The target was an integration host factor-like helix-two turn-helix domain-containing protein from Micrococcales.

Target sequence: MSLPALTAEQRQDAARAAVEARLRRAEVKQAVSEGRMSIGEVLAVARTDEAVAKLRVTTLLECLPGIGPVRAGRLVDELGIAPSRRLRGLGVHQSERLARRCAEGVR

Starting minibinder: EIKFKNNDDLFDYLYEILEKNGPDQQEYIFEYLDQIEDMYKPKISLKFKKNIINVFLEIDIDGKTYYYTVKFDLKKKEKKIKED

Co-folded model of the target and the binder:
């Protein structure tokens, strides 16, 4: 995808940046699904990793074993988190509650 | 035109207004804007009227600022883009 008036090099650099961001998010999602990273650890990384910060909370929760879209939606509703909210958009209280709730076992 | 404190608040608003349009159209628009955000890190604002969402992008590249409008027609399920 490209925007008018940009050079080929600008578009290519933008495309590479997008691929890198999506690969980084995929790596983190895989780590969560395999139990190599906790939700709390992902939230900590998101503070300094722009690609990870853009993950939606529901997308991340769906990486947990046994958590589908319905359960992820119920969890964010329980925690007062908007359905499309990204990790970087969480307040400190929301972030702490999410990490704690997931560490205790989701169900 | 609606201006948001940040893009995350804008996406929350988009989710709300698109909820009735079904998950496929929500996904289409969100995937497009997510990719634009990854590619160009724009400042985003929007104007929603009837079935038309105009998304305004401000993008800084190589010291120059570019302005674009992306028009989503929710009824026709079409997207058009132009430089302003």
């Amino acid at each position: 995808m490209s925007l008018p008036a940009l050079t080929a090099e600008q578009r290519q650099d933008a495309a590479r940046a997008a691929v890198e961001a999506r690969l980084r998010r995929a790596e983190v999602k895989q780590a969560v699904s395999e139990g190599r990273m906790s939700i709390g650890e992902v939230l900590a990384v998101a503070r300094t990793d722009e690609a990870v910060a853009k993950l939606r909370v529901t997308t991340l929760l769906e990486c947990l074993p046994g958590i589908g879209p319905v359960r992820a939606g119920r969890l964010v509703d329980e925690l007062g988190i908007a359905p499309s909210r990204r990790l970087r958009g969480l307040g400190v209280h929301q972030s702490e509650r999410l990490a704690r709730r997931c560490a205790e076992g989701v169900r | 035109e609606i201006k948001f404190k940040n893009n995350d608040d804008l996406f929350d608003y988009l989710y709300e207004i698109l909820e009735k349009n079904g998950p496929d159209q929500q996904e289409y628009i969100f995937e497009y804007l997510d990719q634009i955000e990854d590619m160009y890190k724009p400042k985003i604002s929007l104007k929603f009227k009837k079935n038309i969402i105009n998304v305004f992008l401000e993008i800084d590249i190589d010291g120059k600022t570019y302005y674009y409008t992306v028009k989503f027609d929710l009824k026709k399920k079409e997207k058009k883009i132009k430089e302003d």

Every structure and binding effect below came from computation, not experiment.

When Asp38Gln and Ile61Pro were applied to the binder, predicted binding went down sharply. Asp38, in helix 2, had formed salt bridges with target Arg25 and Lys54, which neutral glutamine could not replace. Ile61, in strand 2, had rested against target Leu6 and Gln10, whereas proline, generally a poor strand residue, only grazed them. Either change could have been responsible, and the starting design remained the parent sequence.

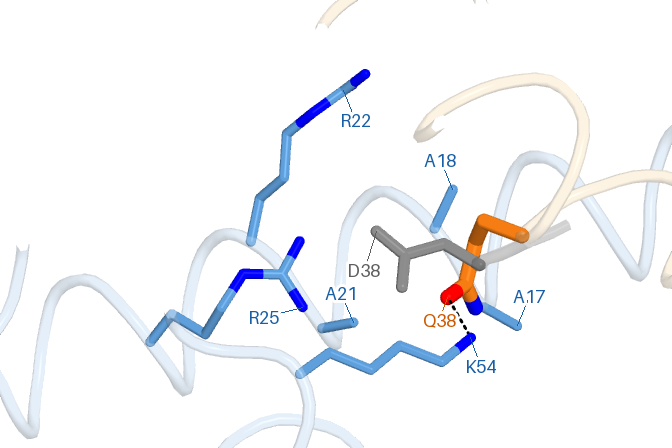
Asp38Gln near target Ala18, Arg25 and Lys54, with the old side chain gray, the new one orange and target residues blue. The close-ups each come from a single predicted structure, whose polar contacts are dashed; only those that persist from model to model count as bonds in the text.

If I had to sum up the prediction for Tyr40Arg with Glu83Asp in a word, it'd be worse. The helix 2 tyrosine had covered target Leu3, Leu6 and Ala14; arginine traded that hydrophobic packing for a hydrogen bond to the target's Gln10 backbone. Glu83 had hardly reached the target, making the lost ring the likelier cause.

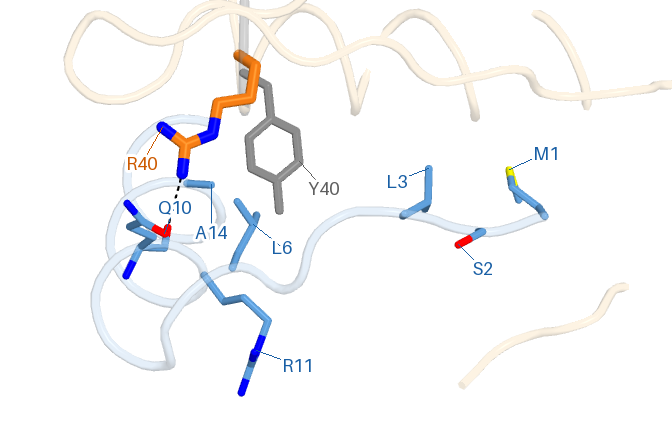
Tyr40Arg beside target Leu3, Leu6, Gln10 and Ala14.

Modelled binding with Asp8Gln and Phe11Asp, both in helix 1, worsened greatly. Position 8 lost its salt bridges to target Arg86 and Arg88. Asp11 picked up both partners, replacing a ring that had leaned on Arg86, but binder Asp9, Asp34 and Glu37 each lost a salt bridge. Moving the charge apparently disturbed the wider network.

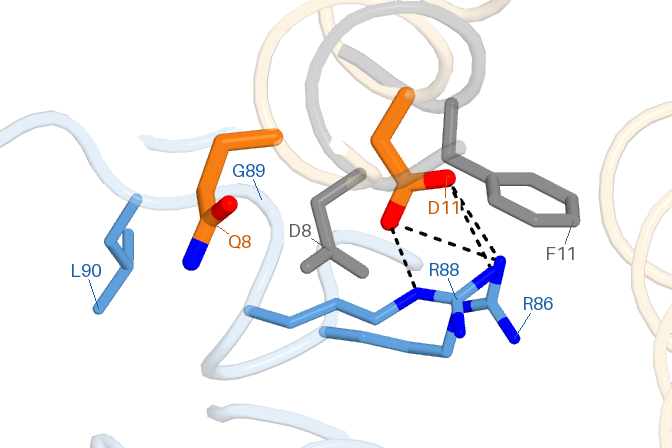
Asp8Gln and Phe11Asp near target Arg86 and Arg88, with the old binder overlaid on the new pose.

Binding-wise, the Asp38Thr and Tyr40His design was predicted to be badly impaired. Thr38 offered a hydrogen bond to target Lys54 in place of salt bridges to it and Arg25. His40 still met target Leu6, but no longer Leu3 or Ala14. Charge pairing and hydrophobic coverage shrank together, so I couldn't separate their costs.

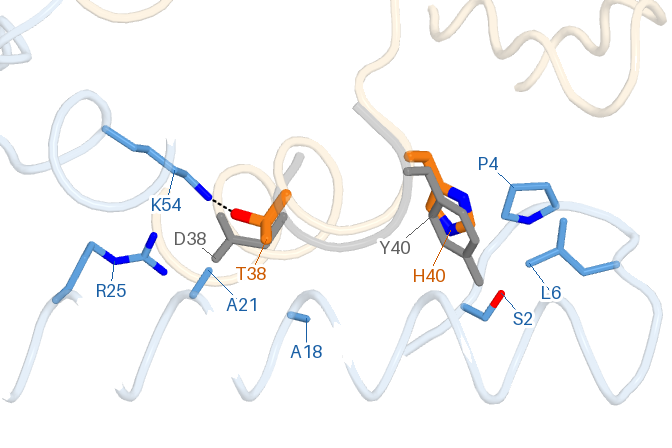
Asp38Thr and Tyr40His with target Leu6, Ala18, Arg25 and Lys54.

Note on Asp12Glu with Tyr68Phe: computed binding stayed about level. The longer acid left target Ser84 and Arg85 for Leu90 and Gly91. In strand 3, Phe68 stayed against target Leu3 but lost the tyrosine's packing and backbone hydrogen bond with Pro4. Those contacts seemed dispensable or compensated, and the parent sequence was retained.

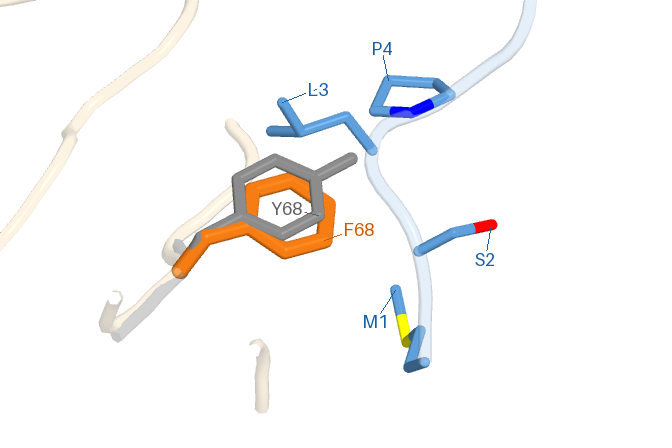
Tyr68Phe beside target Leu3 and Pro4, with the old binder overlaid on the new pose.

Predicted affinity following Phe30Met and Met39Ala turned out higher. Both sat in helix 2: Phe30 had lain against target Arg56, which methionine only brushed, and Ala39 kept the contact with target Ala14 while giving up Ala15. Less bulk may have let the helix settle more comfortably, but the contacts themselves didn't explain the gain. This design became the parent sequence.

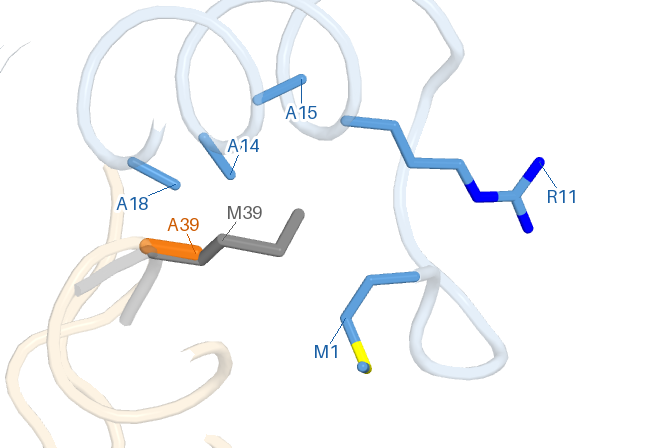
Met39Ala facing target Ala14, Ala15 and Ala18.

When Met30Leu and Glu37Tyr were introduced, expected binding fell steeply. Glu37, in helix 2, had paired with target Lys54 and Arg86, while Met30 had been marginal. No reliable bound arrangement emerged, so I could only infer that a bulky neutral ring suited those positive charges poorly.

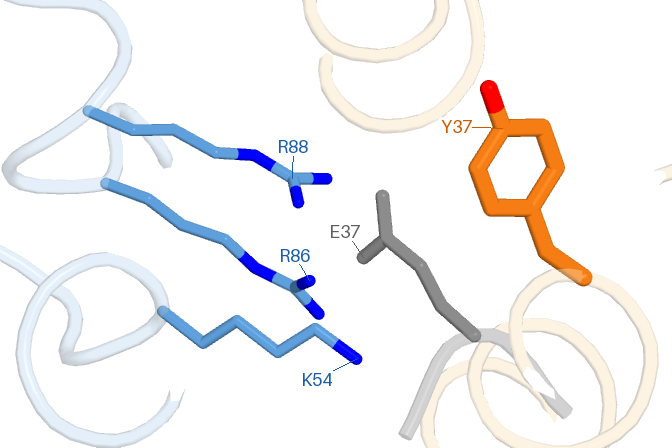
Glu37Tyr with target Lys54, Arg86 and Arg88.

My short summary of the prediction for Asp12Ala with Tyr66Asn would be much worse. Asp12 had hydrogen-bonded to target Ser84 and paired with Arg85, and Tyr66, in strand 3, had covered target Leu6. The new complex was too uncertain to read. Since Asp12's contacts had been lost earlier without evident harm, I suspected the missing ring, although alanine also removed a charge that glutamate had preserved.

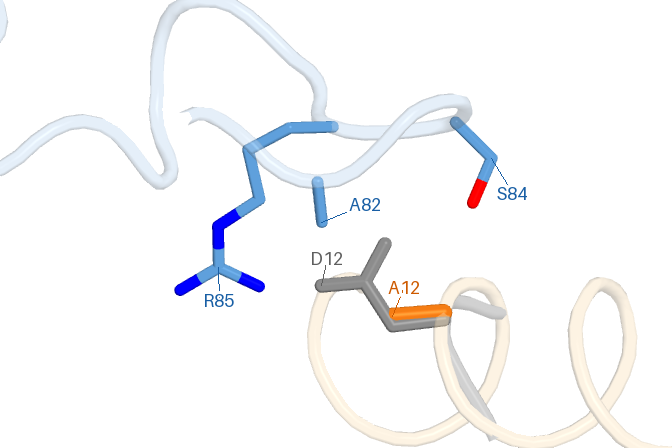
Asp12Ala near target Ser84 and Arg85, with the variant placed on the parent sequence's pose.

Predicted binding with Asp8Trp and Tyr40Thr deteriorated severely. These substitutions removed the acid facing target Arg86 and Arg88 and the ring over target Leu3, Leu6 and Ala14. The binder could not be placed with confidence, plausibly because tryptophan lacked the charge and threonine the reach.

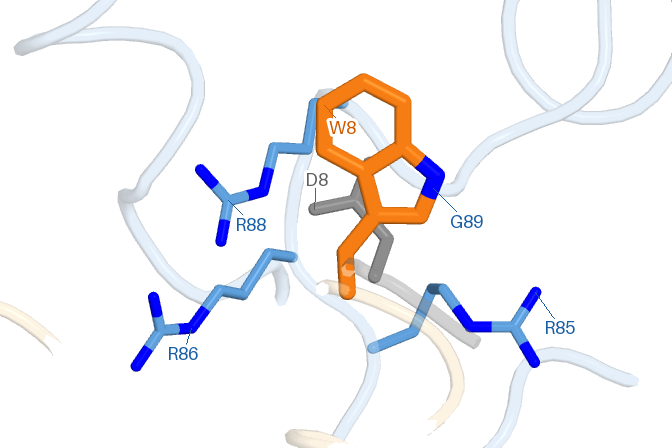
Asp8Trp beside target Arg85, Arg86 and Arg88.

In terms of modelled binding, the Tyr32Asp and Asp38Phe design was heavily impaired. Tyr32, in helix 2, had touched target Met1, and Asp38 had bridged target Arg25 and Lys54. There was no trustworthy pose to inspect, but glutamine, threonine and now phenylalanine at position 38 had all accompanied large losses, suggesting that its charge mattered.

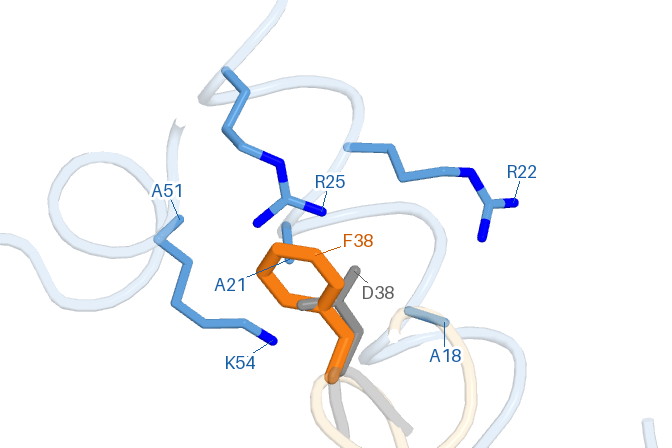
Asp38Phe near target Ala21, Arg25 and Lys54, with the variant placed on the parent sequence's pose.

Note on Asp8Asn with Glu83Trp: predicted binding went far down. Asparagine, nearly aspartate's shape but neutral, lost the salt bridges to target Arg86 and Arg88. In strand 4, position 83 merely went from skimming target Pro4 and Ala5 to skimming Ser2 and Leu3. That pointed toward the charge at position 8, without clearing the tryptophan.

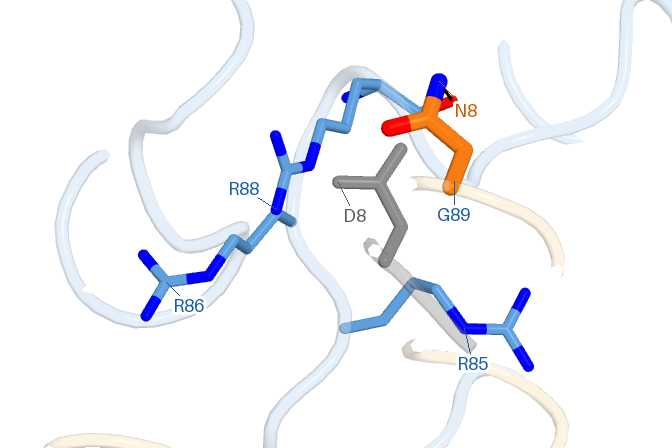
Asp8Asn with target Arg85, Arg86 and Arg88.

Computed affinity following Asp34Leu and Glu37Ala turned out much lower. These helix 2 acids had shared target Arg86, with Asp34 also engaging target Arg56 and Glu37 engaging target Lys54. No dependable complex was obtained; presumably the nonpolar replacements left that basic cluster short of partners.

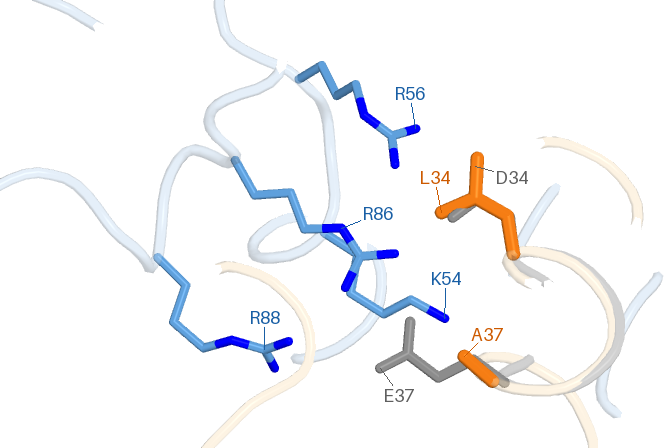
Asp34Leu and Glu37Ala near target Lys54, Arg56 and Arg86, with the variant placed on the parent sequence's pose.

When Glu37Asp and Asp62Glu were applied, predicted binding went down. The shorter Asp37 kept its salt bridges to target Lys54 and Arg86, exchanging packing on Lys54 for a backbone hydrogen bond. Loop residue 62 lost its hydrogen bond to target Gln10, and binder Asp8 lost its bridge to target Arg86. With charge conserved, side-chain length seemed to matter at one or both sites.

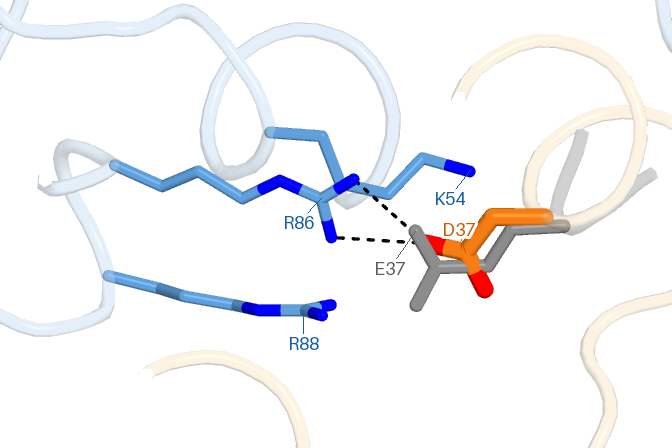
Glu37Asp among target Lys54, Arg86 and Arg88.

If I had to sum up the forecast for Glu37Pro with Lys41Leu, it'd be far worse. The substitutions removed the acid serving target Lys54 and Arg86 and the loop lysine paired with target Glu50. Proline may also have distorted helix 2, though the binder's placement was too uncertain to show new contacts.

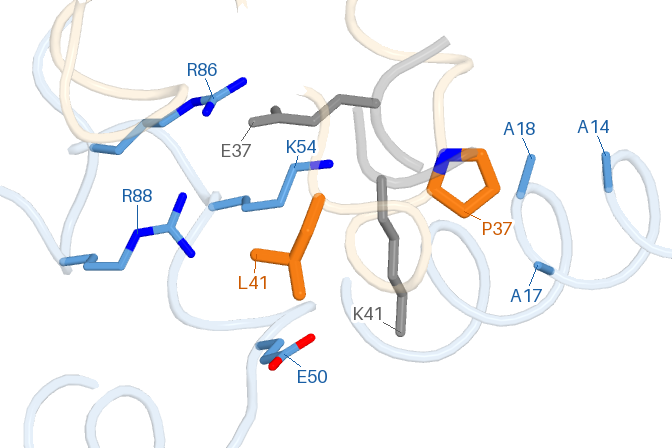
Glu37Pro and Lys41Leu near target Glu50, Lys54 and Arg86, with the variant placed on the parent sequence's pose.

Modelled binding with Gln35Glu and Ile61Leu improved. Glu35, in helix 2, preserved glutamine's contact with target Met1 and added a salt bridge to Arg22. Leu61 stayed on target Leu6 while releasing Gln10, and binder Glu37 regained a bridge to target Arg88. The added charge pairing was a plausible explanation, although neither substitution was tested alone. Both were carried into the parent sequence.

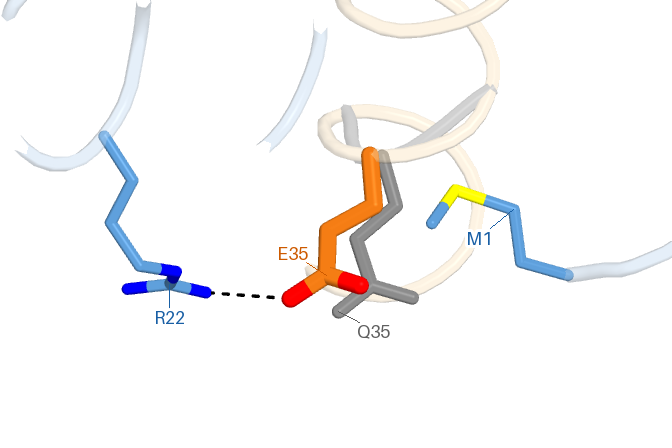
Gln35Glu with target Met1 and Arg22.

Binding-wise, the Glu31Asp and Ile44Phe design was predicted to be essentially unchanged. Neither position, in helix 2 and strand 1 respectively, made lasting contact with the target before or after. New packing elsewhere, on target Met1 and Leu3, brought no clear benefit, and the substitutions were not kept.

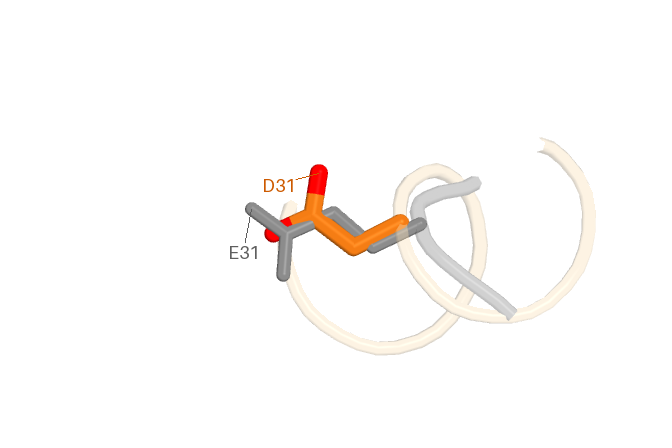
Glu31Asp, with no target residue near enough to draw.

Note on Phe11Tyr with Glu83Ala: expected binding dropped. Tyr11 kept the ring against target Arg86 and added a backbone hydrogen bond with Ser84, while position 83 stayed peripheral. Binder Glu37 lost its salt bridge to target Lys54, which may have contributed, but the local contacts offered no clear explanation.

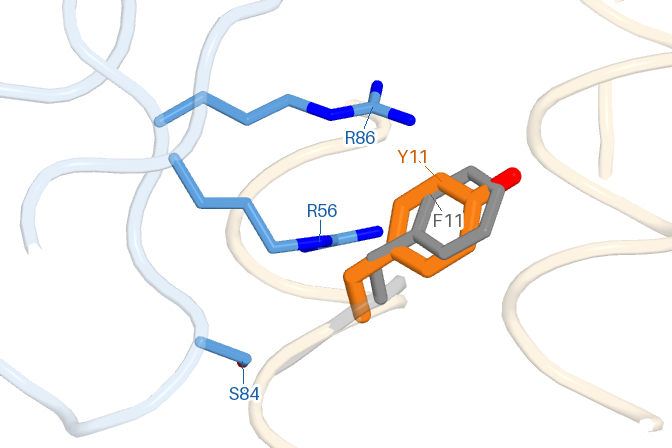
Phe11Tyr beside target Arg56, Ser84 and Arg86.

The best design overall carried Phe30Met, Gln35Glu, Met39Ala and Ile61Leu. It was predicted to bind better than the starting design, with a confidently modelled interface.

Final sequence: EIKFKNNDDLFDYLYEILEKNGPDQQEYIMEYLDEIEDAYKPKISLKFKKNIINVFLEIDLDGKTYYYTVKFDLKKKEKKIKED

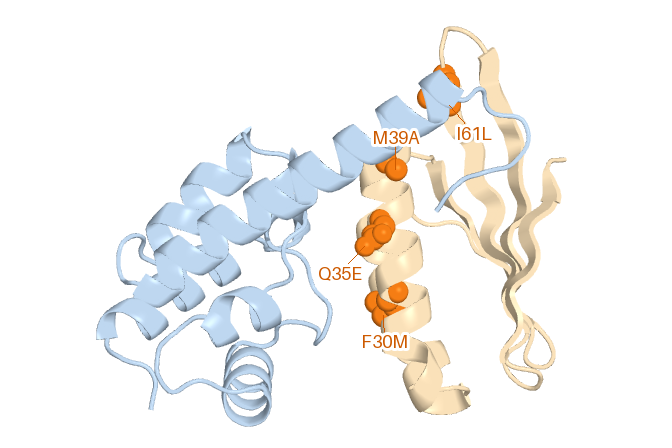
The whole final complex, with the target pale blue, the binder pale orange and the substituted side chains as orange spheres.

The predictions favored an acidic face against this target's basic residues: binder Asp8 for target Arg86 and Arg88, Asp34 and Glu37 for the target cluster around Lys54, Arg56 and Arg86, Asp38 for target Arg25 and Lys54, and Glu35 for target Arg22. They also favored hydrophobic cover for target Leu3 and Leu6, supplied by aromatic rings at binder positions 40, 66 and 68 and leucine at 61. Alanine sufficed at binder position 39, and position 30 needed no ring.

Because substitutions came in pairs, these assignments remained inferences. The clearest things to avoid were neutralizing binder positions 8, 37 or 38 and replacing Tyr40 with a smaller or charged residue. Proline in an interface helix or strand also accompanied large predicted losses, and even swapping one acid for another was not reliably harmless.